Recognition of an anti-sigma factor antagonist by a nanobody

The surface that this nanobody covered, on an anti-sigma factor antagonist from a Rhodospirillaceae bacterium, was built mostly from helices. One presented a serine and an arginine beside aliphatic side chains, while a neighbouring stretch offered alanines with accessible backbone, a valine and a phenylalanine. All structures and changes in binding described here came from computation, and none was measured in the laboratory.

Target sequence: MEMNLEEVGSISRFILNGKLDAKGAEQIELRFTAAVSGRTKVAIDLAAVDYISSIGIRILVVAGKTVARRGGKLVMFSASETVAKILMAAGVTDFLPLLEDWAAASQSFA

Starting nanobody, numbered sequentially rather than by an antibody scheme: EVQLVESGGGLVQAGGSLRLSCVASGIDLSDDGMAWYRQPPGNERDWVATIFDDLTLYADSVKGRFTVSRDNAKNTLYLQMNSLEPEDTATYYCWDFDRDIWGQGTLVTVSS

Folding the sequences together gives this model.
Amino acid sequence: MEMNLEEVGSISRFILNGKLDAKGAEQIELRFTAAVSGRTKVAIDLAAVDYISSIGIRILVVAGKTVARRGGKLVMFSASETVAKILMAAGVTDFLPLLEDWAAASQSFA
Amino acid sequence: EVQLVESGGGLVQAGGSLRLSCVASGIDLSDDGMAWYRQPPGNERDWVATIFDDLTLYADSVKGRFTVSRDNAKNTLYLQMNSLEPEDTATYYCWDFDRDIWGQGTLVTVSS
Repeated sequence: MEMNLEEVGSISRFILNGKLDAKGAEQIELRFTAAVSGRTKVAIDLAAVDYISSIGIRILVVAGKTVARRGGKLVMFSASETVAKILMAAGVTDFLPLLEDWAAASQSFA
Repeated sequence: EVQLVESGGGLVQAGGSLRLSCVASGIDLSDDGMAWYRQPPGNERDWVATIFDDLTLYADSVKGRFTVSRDNAKNTLYLQMNSLEPEDTATYYCWDFDRDIWGQGTLVTVSS
């Protein structure tokens, strides 16, 4: 699991690549949590995420709560069908918006 | 053999309470994401609650009335259901979504 951060205007785009499972979460969690803390417009790019486990979901939900506590918003976008179904089935999309693409994600902050 | 077995269902009057249990055998639930689903008679399964470690999420229809928890020492997932309504009548299933394993279900009937 790799993570890259792009600042696009005022929006922080977190690009995840690989499997966000227990091992993938361990590889990025400290850096991801630190980078999210203090940002208010966070967009998680899931286009290159092959799989997400409950531990990976927990990291995203905790990050969303951290951003919301600061009056901000965390959204996800471009999930594969498999990843999208898991997020929906676990009830996460009631909490964190899952949007179709970057255009939709960037517009959600307007 | 890997199994999830729900128990604690039954007939209860509206306003009553029940506690459902989901006991796992053949696997350790400690690090798994777990959920409760329910299937009302003649309908599809609906999401009820999810637990990841110490984080919990609830469907709006049950929020404030239901509490999901687990006891790792007993390898058991719980659903405490309070202020039950006739609309809560369903077969309740536990689901280990990291392993994609479902229990057989336990029937809850809430009479008016």

At the start, the binder's G33 in CDR1 and D98 in CDR3 were hydrogen-bonded to target S54. In CDR2, D53 and D54 formed salt bridges with target R58, while F52, L55 and L57 supplied nonpolar contacts. Binder Y37 and T50 were hydrogen-bonded to the backbone of target A89 and A90, respectively, and binder W47, W95 and F97 gathered around those alanines.

The first round made the change D98N in CDR3. According to the prediction, this variant bound the target less well than the starting design. The aspartate had hydrogen-bonded to both the backbone and the side chain of target S54, whereas asparagine only brushed that serine. The bond from binder G33 to S54 and the salt bridge from binder D53 to target R58 also disappeared. Since the two side chains are similar in size, the carboxylate's strength as an acceptor was probably what mattered.

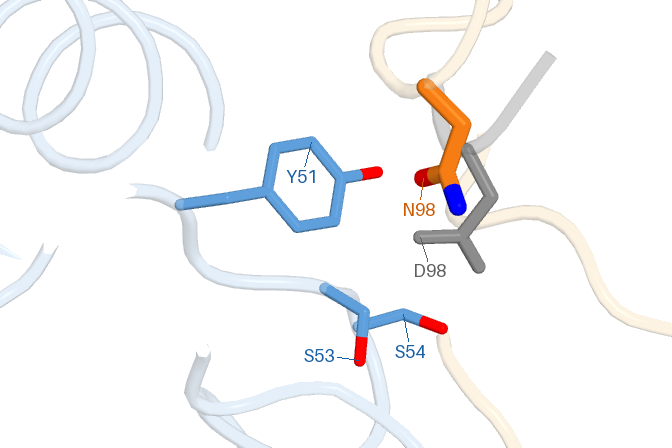
D98N beside target Y51, S53 and S54, with the old side chain in gray, the new one in orange and target residues in blue. Throughout, dashed lines are the polar contacts of just the one model drawn; the description keeps to bonds found in a majority of the models.

For L57F in CDR2, the model expected binding to fall. Leucine had rested against target V92 and F95, and phenylalanine kept both while reaching V61 as well. The contacts alone did not explain the loss, though a rigid ring may have fitted this patch less comfortably. The starting design remained the running best.

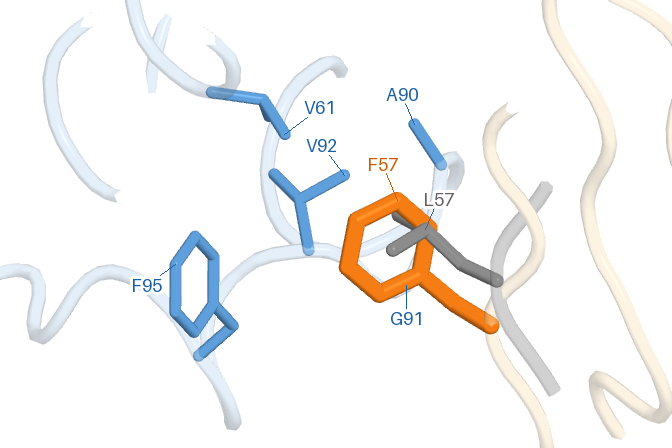
L57F among target V61, V92 and F95.

With D28I and D32H in CDR1 and L55V in CDR2, the predicted association improved. Position 28 had no lasting contact before or after, and position 32 still only grazed target S54. Binder L55 had lain against target R58, V61 and K65; the shorter valine skimmed these and V62, while binder L57 gained contact with V61. No single change could be credited, and all three entered the running best.

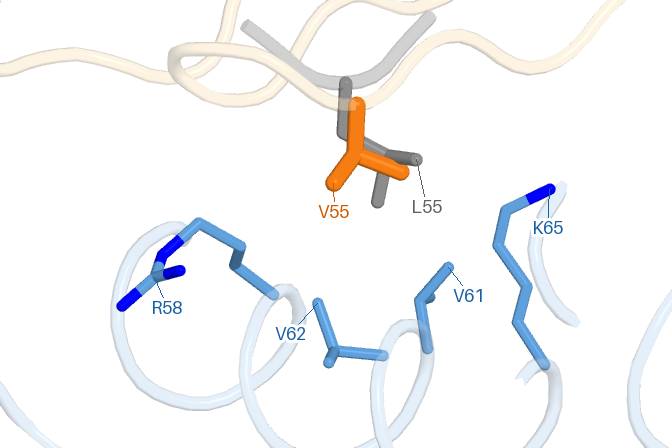
L55V near target R58, V61, V62 and K65.

The next round tried G33E in CDR1. According to the prediction, the variant bound far worse than the running best. Glycine had bonded to target S54 through its backbone, but with glutamate the model found no reliable placement for the binder. So close an approach probably left little room for a side chain.

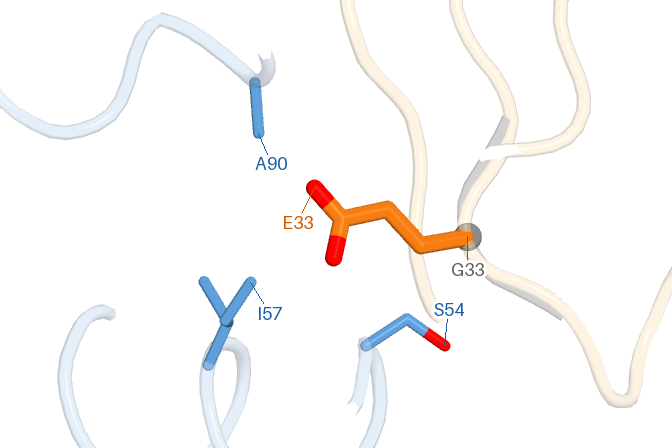
G33E laid onto the earlier design's pose, with target S54, I57 and A90.

For G33L, L57I and F97V together, one in each CDR, the model expected binding to fall steeply. The original residues had engaged target S54, A90 and the patch of V61, V92 and F95. The variant gave no trustworthy complex, so the loss could not be traced to any one change.

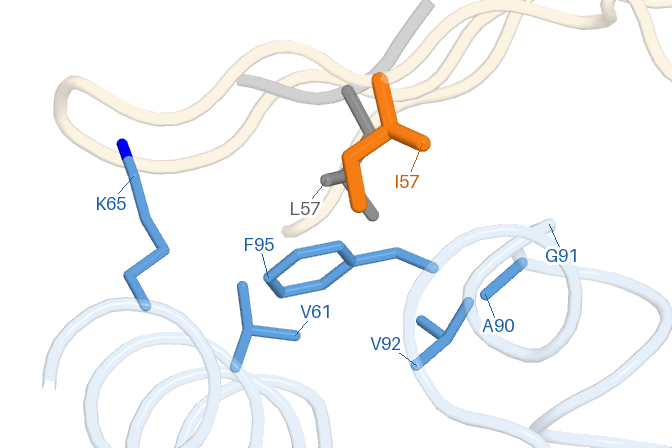
L57I with target V61, V92 and F95.

With D98L, the computed association deteriorated sharply, and the binding geometry became uncertain. Leucine resembles aspartate in its branching, but its side chain cannot accept hydrogen bonds, so it presumably gave up the polar hold on target S54.

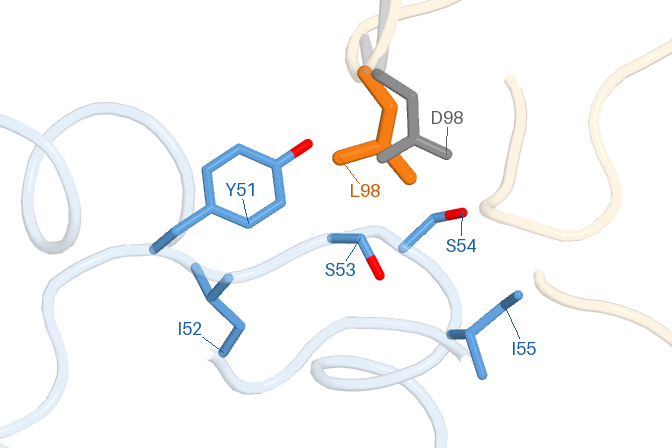
D98L laid onto the earlier design's pose, beside target Y51 through I55.

According to the prediction, the F52L variant, altered in CDR2, bound better than the running best. Leucine lay against target S54, I57 and R58 just as phenylalanine had, and the binder's framework W47 gained contact with target F95. The smaller, more flexible side chain may have let the surfaces settle together. The change was carried forward.

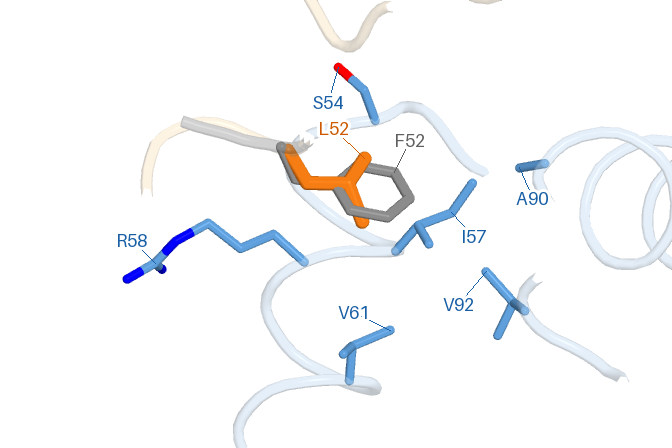
F52L facing target S54, I57 and R58.

For D53G in CDR2, the model expected binding to hold about level. The salt bridge to target R58 gave way to a glancing contact, which suggested that it was dispensable while binder D54 still paired with the arginine. The running best kept D53.

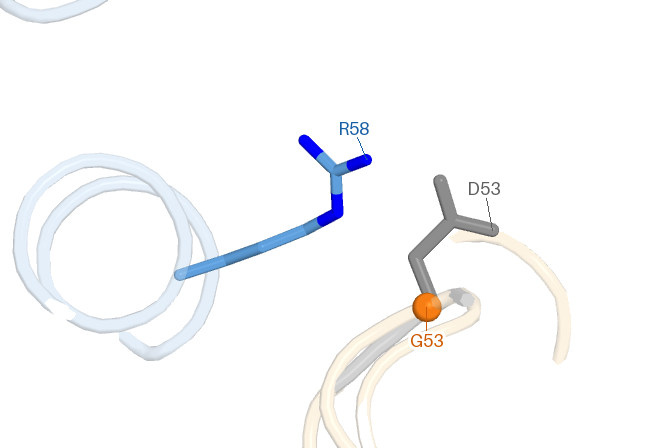
D53G next to target R58.

With L52R, D53T and D54Q in CDR2, the modelled association deteriorated greatly, and no dependable pose emerged. These changes removed the acidic partners of target R58 and put a positive charge where leucine had touched it. Lost charge complementarity was a plausible cause, though the individual effects could not be separated.

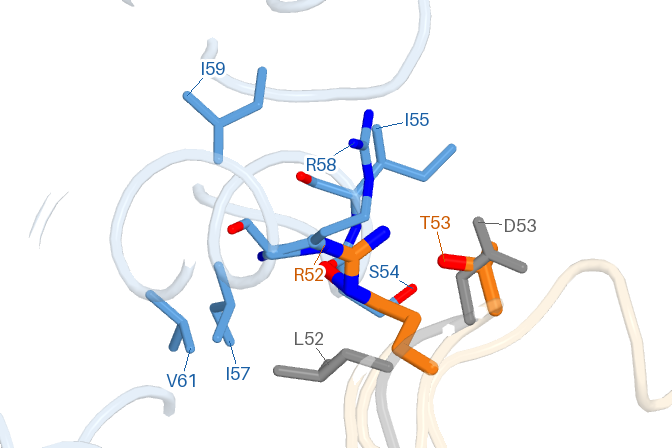
L52R and D53T near target S54, I57 and R58.

Another round tested D98I in CDR3. According to the prediction, the variant bound much more weakly than the running best. Isoleucine made only faint contact with target Y51 and S54, and the aspartate's hydrogen bonds were gone. Binder W47 and L57 also parted from target F95. New packing by binder T50 on target A90 and by binder V55 on target R58 apparently could not compensate.

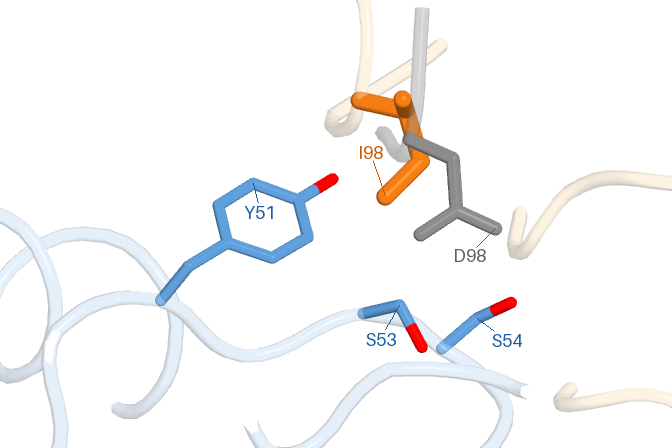
D98I beside target Y51, S53 and S54.

For T50Y in CDR2, the model expected a large fall in binding. Threonine's hydrogen bond to the backbone of target A90 was replaced by tyrosine packing against target I57. Binder L52 lost I57 while binder F97 gained it, W47 traded target F95 for D94, and the backbone of binder T56 bonded to target K65. The bulky ring seemed to have rearranged a site suited to a short hydroxyl side chain.

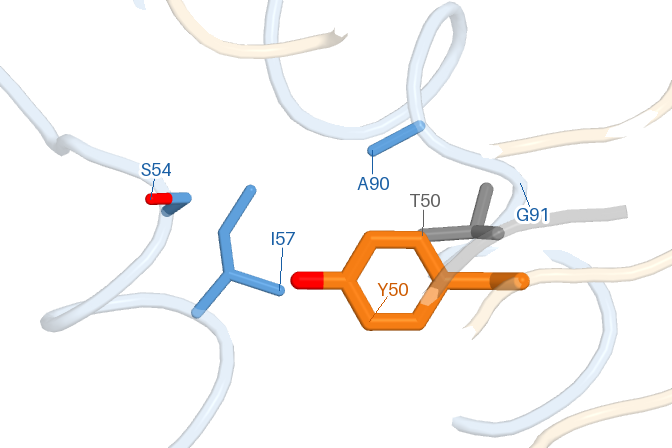
T50Y with target S54, I57, A90 and G91.

With L57Y in CDR2, the predicted association worsened markedly. Tyrosine kept leucine's contacts with target V61, V92 and F95, added G91 and hydrogen-bonded to the backbone of A90, while binder W47 lost target F95. As with phenylalanine here, an aromatic ring touched more yet fared worse, suggesting that shape mattered more than reach.

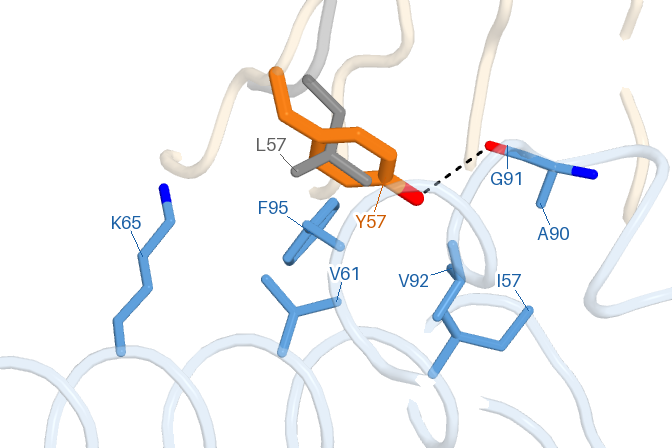
L57Y among target V61, A90, G91, V92 and F95.

According to the prediction, the F97L variant, altered in CDR3, bound more tightly than the running best. Phenylalanine had leaned on target S54 and A90, whereas leucine met only S54. The contacts did not account for the gain, although relief of crowding was one possibility. L97 joined the running best.

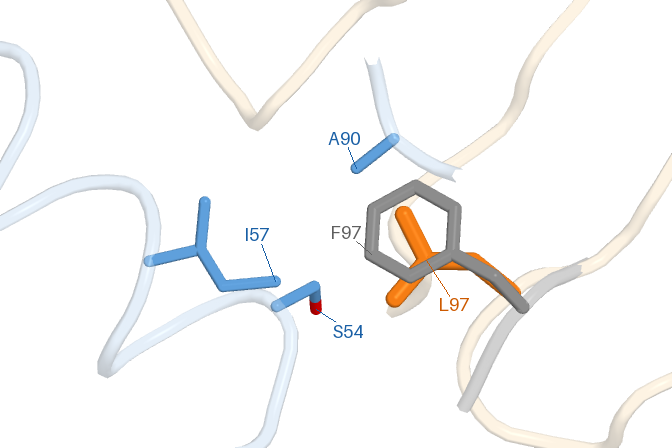
F97L near target S54, I57 and A90.

For G33L alone, the model expected binding to drop sharply. The backbone bond to target S54 survived, and leucine pressed against target S54, I57 and A90, while binder L97 reached target I86. However, binder W47 lost target A90, binder L57 lost target V61, and binder D54 lost its salt bridge. The added bulk probably wedged the surfaces apart, consistent with the result for glutamate.

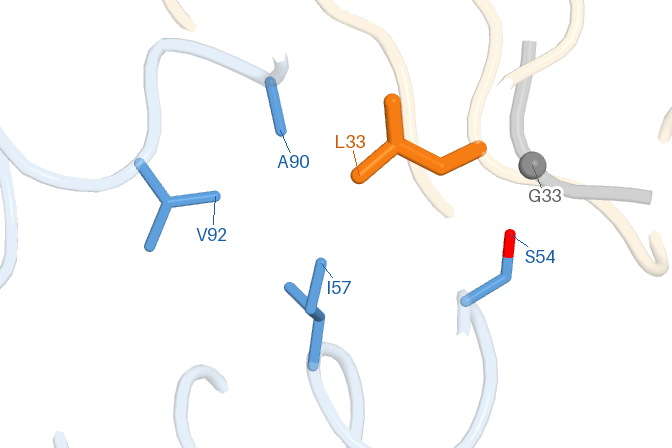
G33L facing target S54, I57, A90 and V92.

With G33D, L52V and D98F, spread over the three CDRs, the computed association deteriorated severely. Each original residue had contacted target S54, and the variant could not be placed with confidence. Earlier rounds cast suspicion on positions 33 and 98, but the effect of L52V remained unknown.

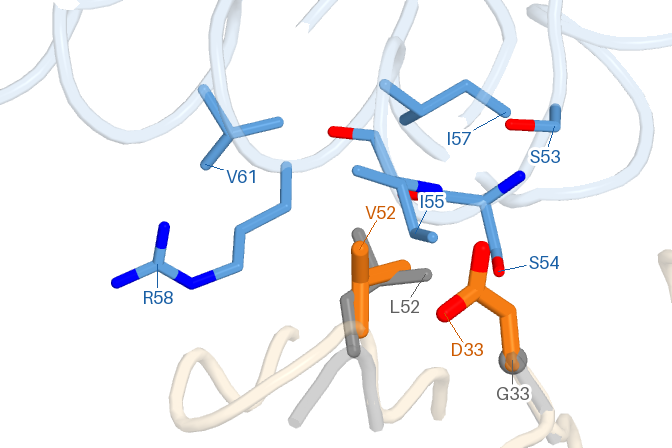
L52V and G33D laid onto the earlier design's pose, with target S54, I57 and R58.

According to the prediction, a variant combining L57I in CDR2 with W95T and D98Y in CDR3 bound far worse than the running best. Isoleucine retained only V92 of the target's nonpolar patch, and threonine lost tryptophan's contact with target A89. Tyrosine bonded to the backbone of target I52, S53 and S54 and lay against these and I86, but lacked the bond to the S54 side chain. Binder L97 shifted from target S54 to A90, against which binder T50 now also packed. The new contacts apparently did not offset the losses, though no one change could be blamed.

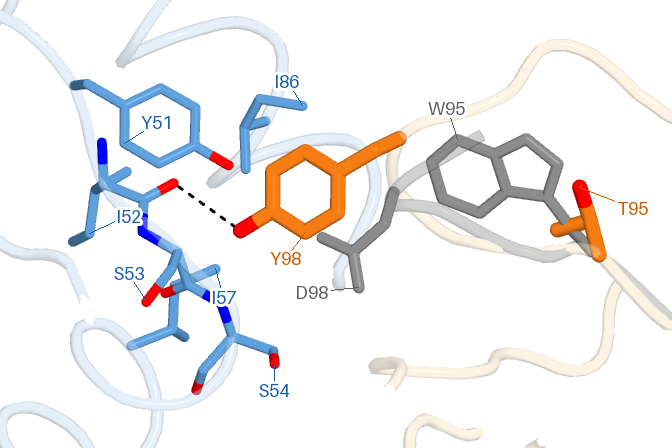
D98Y and W95T, with the old binder laid onto the new pose, near target I52, S53, S54 and I86.

The best design overall carried D28I, D32H, F52L, L55V and F97L. It had a confidently modelled interface and was predicted to bind far better than the start.

Final sequence: EVQLVESGGGLVQAGGSLRLSCVASGIILSDHGMAWYRQPPGNERDWVATILDDVTLYADSVKGRFTVSRDNAKNTLYLQMNSLEPEDTATYYCWDLDRDIWGQGTLVTVSS

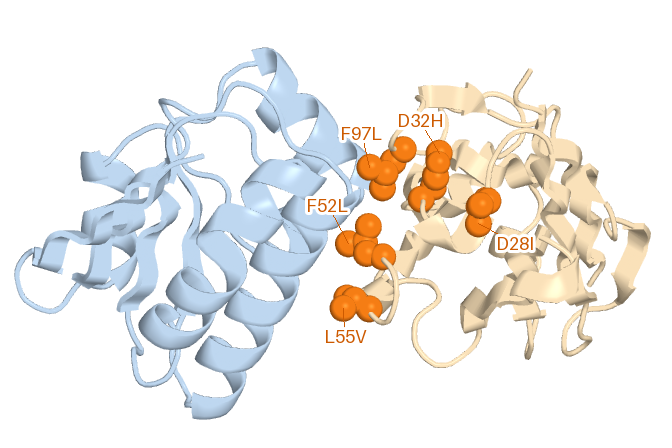
The whole final complex, with the target in pale blue, the binder in pale orange and side chains that differ from the start as orange spheres.

The predictions favored a binder that held target S54 between a glycine at position 33 and an aspartate at 98, and that offered target R58 an acidic partner, for which binder D54 appeared sufficient. They favored a small hydrogen-bonding threonine at 50 against the backbone of target A90. Binder Y37, W47 and W95 also lined this region, although none was tested alone. For packing, leucine was preferred to phenylalanine at binder positions 52, 57 and 97. The things to avoid were added bulk at 33, aromatic rings at 50 or 57, replacement of the carboxylate at 98 and, less certainly, a CDR2 that faced the target's arginine with positive charge in place of its acids.